Editing a nanobody against a YHS domain-containing protein

The target, a YHS domain-containing protein from Alphaproteobacteria: MRSLFLRLTSLALLAAPLPAAAQAANSPAPEISVEADHLAARGYDVTAYFLQGRPLRGSKAHQTQYKGATWQFASAAALAKFKADPAVYEPQFGGYCAWAVSQGYIAPGDPEQWKIVDGKLYLNFNARAKELWEADQDDAIRRGQANWPKVLTNNQNN

The starting binder, a 124-residue nanobody: QVQLVESGGGLVQAGGSLTLSCVASGRTLGVLNMGWFRQAPGKEREFVAAINLVFGRTNYADSVKGRFTISRDDAKNTVYLQMNSLKPEETAVYYCAAYRRLGRLTSVSQVDYWGQGTQVTVSS

In silico complex, binder last:
């Protein structure tokens, strides 16, 4: 047998900490797409897409917790609007890439790759994902709705 | 409806380096993975490397990991294979491949479009 028998005392090999991600391999993905900073939509103000028609960065001065994520806003007024009815402003599919969800995958949404369709906000991973999503948009929305939220536990990334 | 054109093949000494290029043209929006396969004389065509054109994820055959790097230039519809520390057993025709699905490209049976191939010869 090769050096596997010495692995019983592998305390020296375990001197480097194992990353937490390796221990969470079978955990469902979070309902809201966040980076390591726990910010939804990379800290962009999700009301701005509806109210100003463009992406705007939020700030720490105007933030709240919702569905396990931190949401930031450009103003106290925007924060107040979100808190009054988050469902109006939150991106569909937790802010994950809408095209990826339509395909049974998860990937982060880019707050600069956005579209409002029938009063609902969608984010995509990049310009290419957005182009693919728009090329068959009604079907992609329908498939995304069928896959959501099961894709958080049953997705093809795994 | 997709054309793939390889370039950059040639003769190189063992331990040397080469960069292969593959230019895609035609209806490329639906091509979601591109990659490289190779075929040595008398052998089956085998997977070398692939890149997901949407999310940028890469995957490699174990035999080339750490020595070969796949990359892309989306503006030029071009995929590159940087091959370093080349070994004589890597002498082969290298084929560009395109795959229209999102899953990882790992096998010949997945490939929707092939290039004509470029010869790489690694001399001892």
């Amino acid at each position: 047998m090769r050096s596997l028998f010495l692995r019983l005392t592998s305390l020296a090999l375990l001197a480097a900490p194992l990353p937490a991600a390796a221990q969470a391999a079978n955990s469902p993905a979070p309902e809201i797409s966040v980076e390591a900073d726990h910010l939804a939509a990379r800290g962009y103000d999700v009301t701005a897409y509806f109210l100003q028609g463009r992406p705007l960065r939020g700030s720490k001065a105007h933030q709240t917790q919702y569905k396990g994520a931190t949401w930031q806003f450009a103003s106290a007024a925007a924060l107040a609007k979100f808190k009054a009815d988050p469902a109006v402003y939150e991106p569909q599919f937790g802010g994950y890439c809408a095209w990826a969800v339509s395909q049974g995958y998860i990937a982060p949404g880019d707050p600069e790759q956005w579209k409002i369709v029938d009063g609902k906000l969608y984010l995509n991973f990049n310009a290419r994902a957005k182009e693919l999503w728009e090329a068959d948009q009604d079907d992609a929305i329908r498939r995304g709705q069928a896959n959501w939220p099961k894709v958080l536990t049953n997705n093809q990334n795994n | 409806q997709v054309q793939l054109v390889e370039s950059g093949g040639g003769l190189v000494q063992a331990g040397g380096s080469l960069t292969l290029s593959c230019v895609a043209s035609g209806r490329t929006l639906g091509v979601l993975n591109m990659g490289w396969f190779r075929q040595a004389p008398g052998k089956e065509r085998e997977f070398v490397a692939a890149i997901n054109l949407v999310f940028g994820r890469t995957n490699y055959a174990d035999s080339v990991k750490g020595r070969f790097t796949i990359s892309r230039d989306d503006a030029k519809n071009t995929v590159y294979l940087q091959m370093n520390s080349l070994k004589p057993e890597e002498t082969a025709v290298y084929y560009c491949a395109a795959y229209r699905r999102l899953g990882r490209l790992t096998s010949v049976s997945q490939v929707d479009y092939w290039g004509q191939g470029t010869q790489v010869t690694v001399s001892s």

Residues are numbered sequentially along each chain, without an antibody numbering scheme. All structures and binding outcomes here come from computer prediction, not from measurement.

The target's site combines helical residues, including Trp99, Ala100, Gln103, Arg128 and Leu132, with loop residues such as Tyr105, Ala107 and Phe125. The binder meets it with all three binding loops: CDR1 through Thr28, Leu29, Val31 and Leu32, CDR2 through Val54 and Phe55, and CDR3 through Leu102 and Gly103. Each mutant is built on and compared with the running best, initially the starting design. Every edit is in the binder.

Problem. Does Gly103Lys, in CDR3, hurt the binder's predicted binding?

Solution. No, it helps. Glycine's backbone hydrogen-bonds to the target's Tyr105, whereas lysine only grazes that residue, so the contacts do not explain the gain. This mutant becomes the running best.

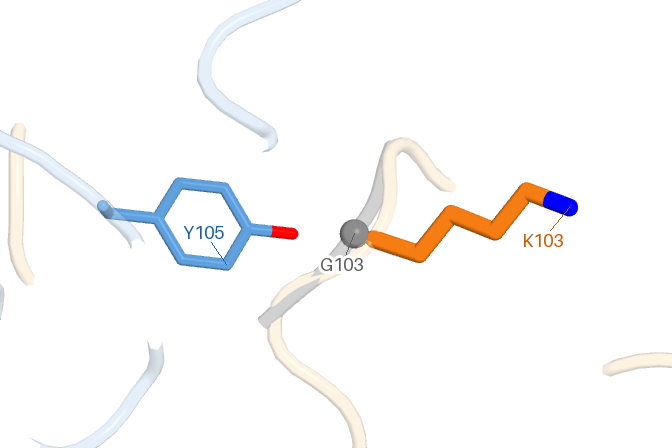
Gly103Lys beside the target's Tyr105, with the old side chain gray, the new one orange and target residues blue. Throughout, dashed lines are the polar contacts of just the one model drawn; the text goes by what most predictions agree on, which may be fewer bonds.

Problem. What would you expect Leu29Ser with Leu32Ser, both in CDR1, to do to binding strength, if anything?

Solution. Probably weaken it greatly. Leu29 rests against the target's Glu131 and Leu132, and Leu32 against its Trp99 and Leu132. With two small polar serines, the binder finds no reliable placement. Lost hydrophobic packing is the likely cause, though we cannot divide the blame.

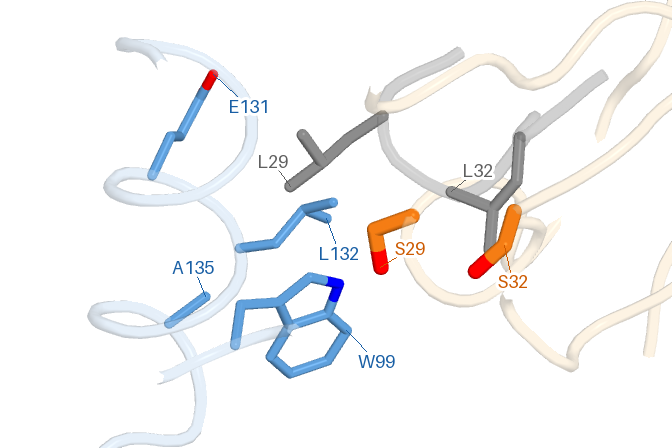
Leu29Ser and Leu32Ser with the target's Trp99, Glu131, Leu132 and Ala135.

Problem. True or false: relative to the running best, Leu29Asn in CDR1 with Leu53Asp in CDR2 would favor binding.

Solution. False; the pair is predicted to disfavor it strongly. Asp53 forms a salt bridge with the target's Arg128, which leucine only brushed, and Asn29 makes a backbone hydrogen bond to the same arginine. But position 29 no longer packs against the target's Glu131 and Leu132, and the binder's Leu32 also loses Leu132. The polar gains apparently cannot repay those losses.

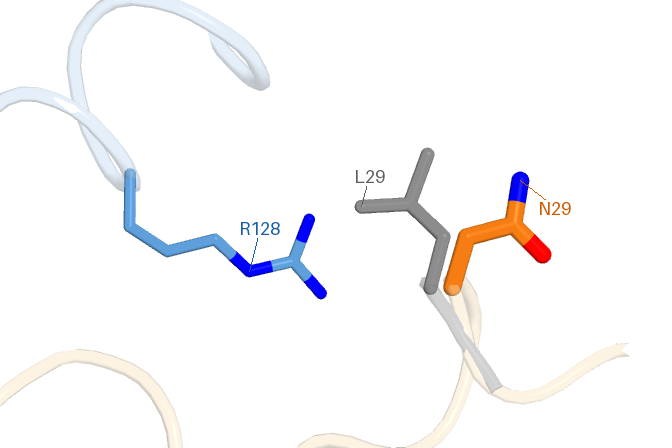
Leu29Asn near the target's Arg128, with the old binder laid onto the new pose.

Problem. If the running best acquires Arg101Lys and Leu102Thr in CDR3, which way would binding move?

Solution. Sharply downward, most likely. Neither arginine nor lysine at 101 holds a steady contact. Leu102 lies against the target's Trp99, Gln103 and Tyr105, while the shorter, more polar threonine keeps only Tyr105. That makes 102 the suspect, although the edits are not separated.

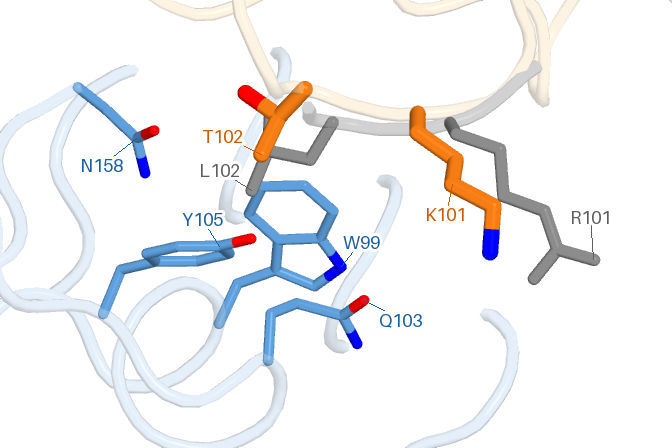
Leu102Thr and Arg101Lys with the target's Trp99, Gln103, Tyr105 and Asn158.

Problem. Does Val54Thr with Phe55Val, in CDR2, hurt binding?

Solution. Yes, the prediction is that it hurts badly. Val54 nestles against the target's Trp99 and Ala129, with a backbone hydrogen bond to Asn126, and Phe55 sits among its Trp99, Ala100, Ala107 and Phe125. The mutant has no dependable pose. Adding a hydroxyl and removing a ring both plausibly suit this greasy surface poorly.

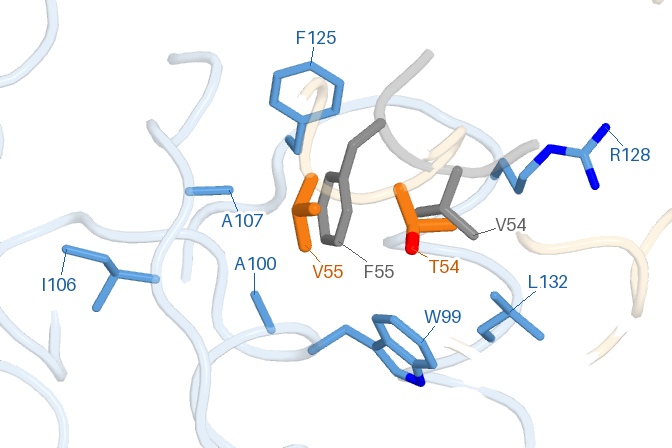
Val54Thr and Phe55Val with target residues including Trp99, Ala100, Ala107 and Phe125.

Problem. What would you expect from Leu29Phe with Val31Ile in CDR1?

Solution. Probably no change in binding. Phe29 keeps leucine's packing against the target's Glu131 and Leu132, extends it to Arg128 and Ala135, and hydrogen-bonds to Arg128 through its backbone. Ile31, like valine, only skims Arg128. There seems to be room for larger hydrophobic residues, but no reward, and the running best stands.

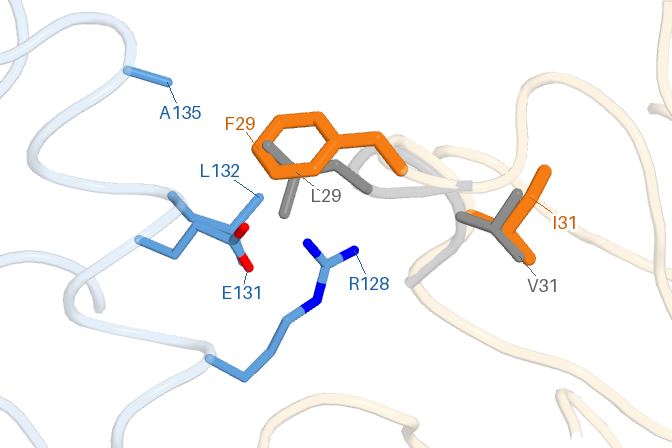
Leu29Phe and Val31Ile with the target's Arg128, Glu131, Leu132 and Ala135.

Problem. True or false: Lys103Phe in CDR3 would favor binding.

Solution. False; predicted binding falls steeply. Both residues make only glancing contact with the target's Tyr105, so the contacts offer no explanation. An aromatic neighbor is no guarantee that a new ring will find useful stacking.

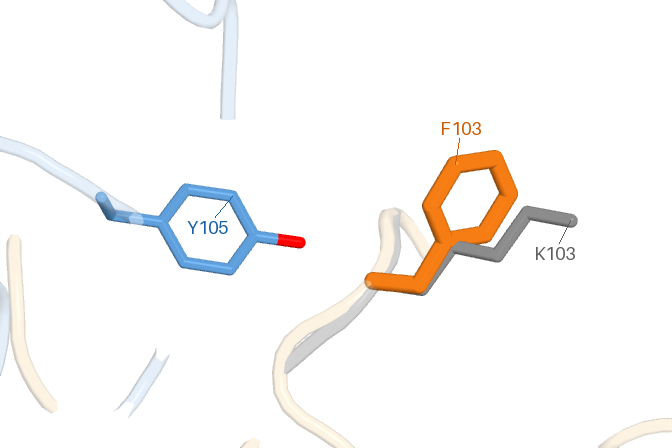
Lys103Phe beside the target's Tyr105, with the old binder laid onto the new pose.

Problem. Suppose the running best acquires Val54Ala in CDR2. Which direction would binding move?

Solution. Far downward, most likely. Alanine lacks the two methyl branches that valine brings to the target's Trp99 and Ala129, and no convincing pose emerges. This lone edit suggests that the space needs filling, and that being nonpolar is not enough.

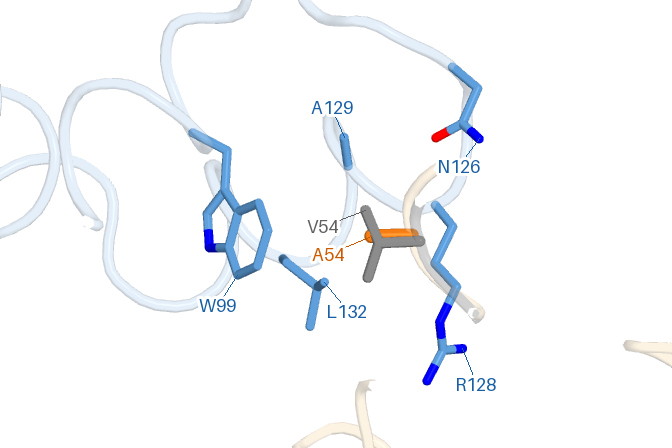
Val54Ala with the target's Trp99, Asn126, Arg128, Ala129 and Leu132.

Problem. Does Leu32Glu, in CDR1, hurt binding?

Solution. Yes, severely, by the prediction. Glutamate still lies against the target's Trp99 and Leu132, and even adds a hydrogen bond to Trp99. Yet the binder's Val54, Phe55 and Leu102 all lose their packing on that tryptophan. A charge here seems to disrupt the hydrophobic cluster that the three loops share.

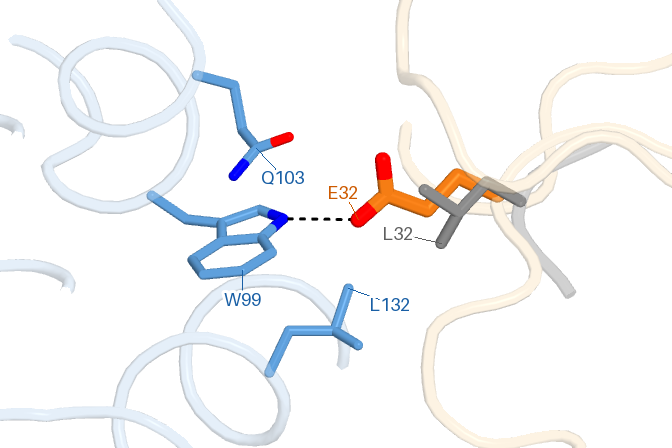
Leu32Glu with the target's Trp99, Gln103 and Leu132.

Problem. What should Leu53Phe, in CDR2, do to binding strength, if anything?

Solution. Probably weaken it a great deal. Leucine and phenylalanine both sit at the fringe of the target's Arg128, so the contacts leave this unexplained. The ring might crowd the binder's own loops, but that is conjecture.

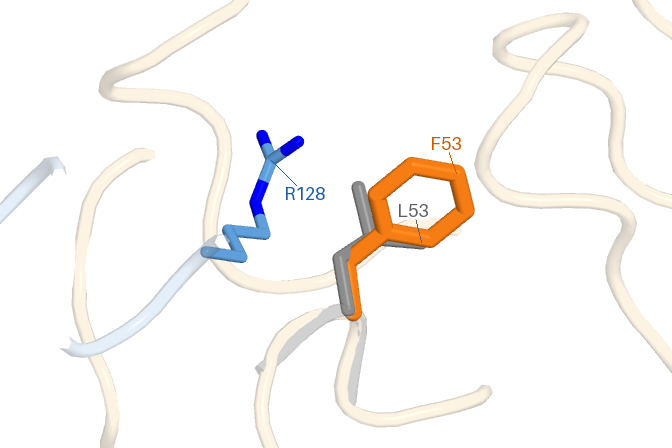
Leu53Phe near the target's Arg128.

Problem. True or false: Phe55Ile in CDR2 would favor binding.

Solution. False; it is expected to disfavor binding heavily. Phenylalanine spans the target's Trp99, Ala100, Ala107 and Phe125, whereas with isoleucine the binder cannot be placed with confidence. Isoleucine is also hydrophobic, so the ring's size and flat shape probably matter, which fits the earlier mutant carrying valine here.

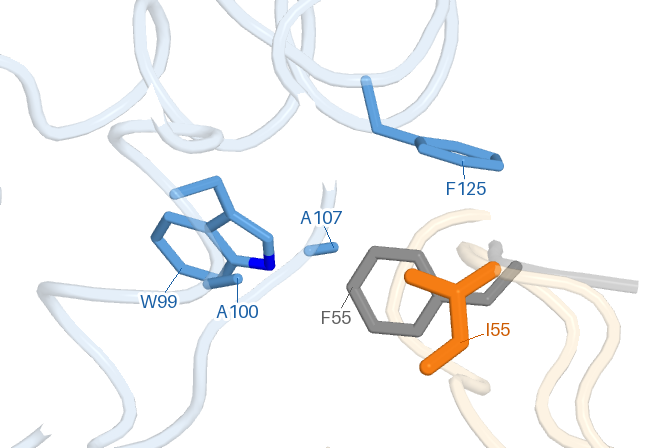
Phe55Ile with the target's Trp99, Ala100, Ala107 and Phe125.

Problem. If the running best acquires Leu32Ile in CDR1 and Leu102Val in CDR3, where would binding go?

Solution. Upward, most likely. Ile32 retains the target's Trp99 and Leu132, and Val102 retains its Trp99, Gln103 and Tyr105. Since the partners are unchanged, the gain may reflect a neater fit of these beta-branched side chains, though neither can claim it alone. Both are carried forward in the new running best.

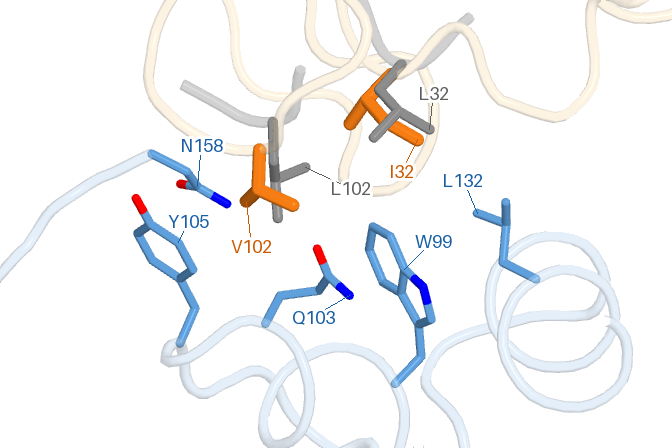
Leu32Ile and Leu102Val with target residues including Trp99, Gln103, Tyr105 and Leu132.

Problem. Does Arg57Pro, in CDR2, hurt binding?

Solution. No, predicted binding is essentially unchanged. Arginine has only a faint contact with the target's Asn158, and proline has no steady partner, so little seems to be at stake. The binder's Lys103 gains a backbone hydrogen bond to the target's Tyr105 without evident benefit. The running best stays.

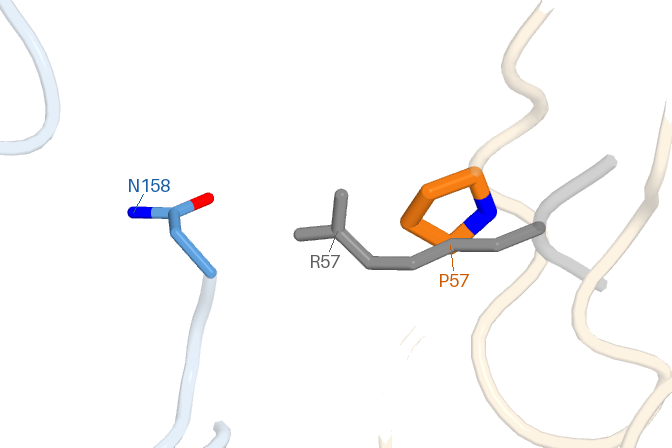
Arg57Pro near the target's Asn158.

Problem. What would you expect Gly30Arg in CDR1 with Leu53Thr in CDR2 to do to binding?

Solution. Probably nothing. Where glycine just brushed the target's Leu132, Arg30 reaches its Asp136 for a salt bridge. Thr53 replaces a slight touch on the target's Arg128 with hydrogen bonds. Such bonds compete with water and may yield little, or the edits may offset each other. Neither is kept.

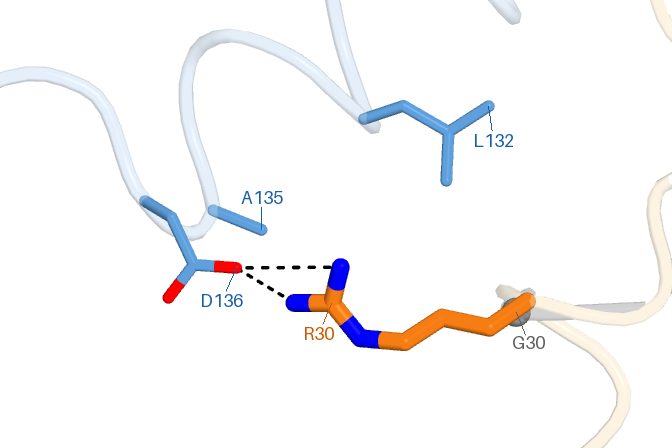
Gly30Arg with the target's Leu132, Ala135 and Asp136.

Problem. True or false: Arg57Ile in CDR2 with Val102Thr in CDR3 would favor binding.

Solution. False; the modelled binding is much weaker. Ile57 gives up a marginal contact with the target's Asn158. Thr102 loses valine's hold on the target's Trp99 and Gln103 and only grazes Tyr105, against which the binder's Phe55 now packs. Threonine is shaped like valine, so its polarity is the suspect, though both mutants containing it carry another edit.

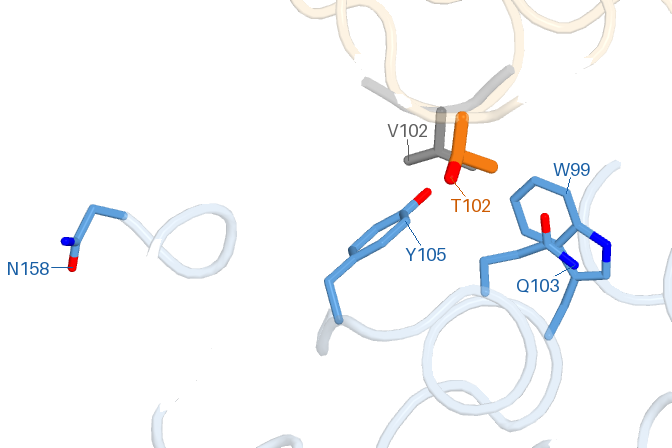
Val102Thr with the target's Trp99, Gln103, Tyr105 and Asn158.

Problem. Imagine the running best acquires Leu29Ser in CDR1 and Asn52Tyr in CDR2. Which way would binding move?

Solution. Steeply downward, most likely. Leu29 packs against the target's Glu131 and Leu132 and hydrogen-bonds through its backbone to Arg128, while Asn52 has no steady partner. The mutant yields no trustworthy pose. This fits the other mutants with a polar residue at 29, but the bulky tyrosine could also be responsible.

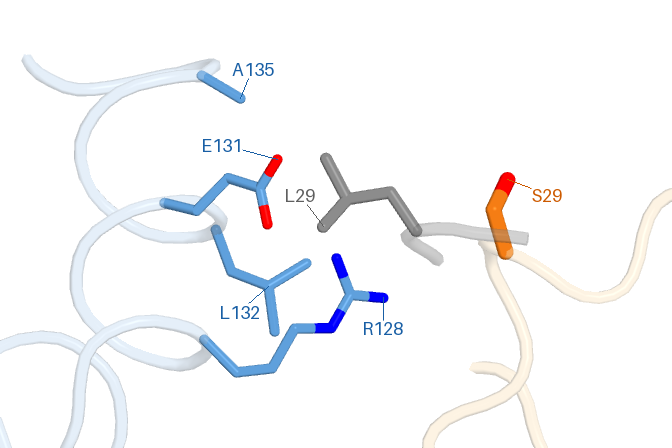
Leu29Ser with the target's Arg128, Glu131, Leu132 and Ala135.

Problem. Does Gly30Lys in CDR1 with Arg57Pro in CDR2 hurt binding?

Solution. No, it is predicted to help. Lys30 trades glycine's light touch on the target's Leu132 for a salt bridge with its Asp136. Pro57 again has no steady contact, and the binder's Lys103 again gains its backbone bond to the target's Tyr105. Proline alone was neutral, which points to lysine, at least alongside proline. The bridge may not be the whole reason, since arginine formed it in a mutant that gained nothing. Both edits are kept.

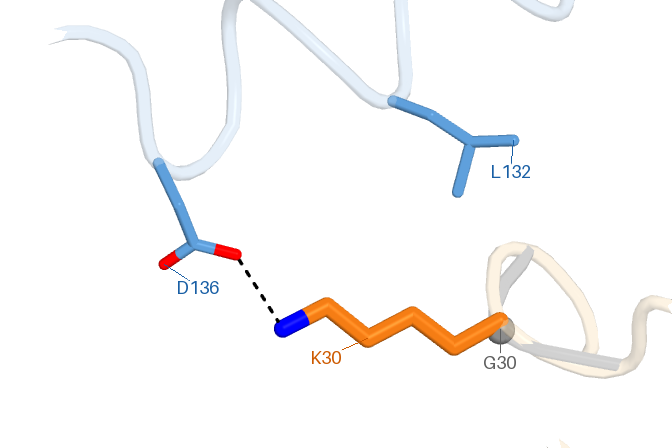
Gly30Lys with the target's Leu132 and Asp136.

That mutant is the best overall, with a confidently modelled interface and far better predicted binding than the start. It carries Gly30Lys, Leu32Ile, Arg57Pro, Leu102Val and Gly103Lys.

Its sequence is: QVQLVESGGGLVQAGGSLTLSCVASGRTLKVINMGWFRQAPGKEREFVAAINLVFGPTNYADSVKGRFTISRDDAKNTVYLQMNSLKPEETAVYYCAAYRRVKRLTSVSQVDYWGQGTQVTVSS

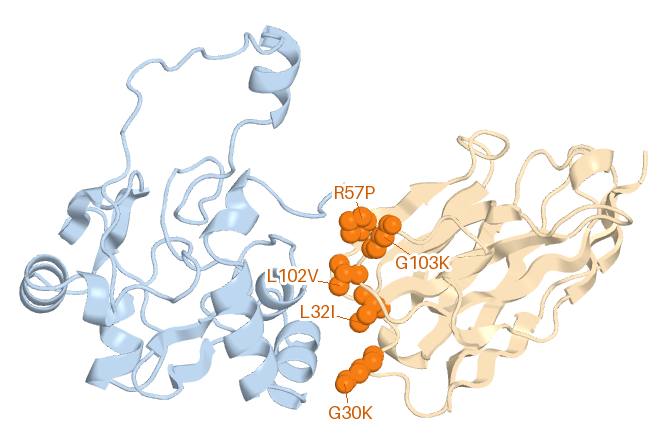
The whole final complex, with the target pale blue, the binder pale orange and side chains that differ from the start as orange spheres.

What does this target want? The predictions favor a hydrophobic cluster around its Trp99, supplied by binder positions 32, 54, 55 and 102: isoleucine at 32 together with valine at 102, valine at 54 and phenylalanine's ring at 55. Binder position 29 suits leucine or phenylalanine against the target's Glu131 and Leu132. Around this core, the favored design has backbone hydrogen bonds to the target's Arg128, Asn126 and Tyr105, a lysine at 30 facing the target's Asp136, and another at 103, whose benefit is unexplained.

The predictions argue against polar or charged residues in the cluster or at 29, smaller side chains at 54 or 55, and phenylalanine at 53 or 103. They do not favor a new hydrogen bond or salt bridge bought at the cost of hydrophobic packing.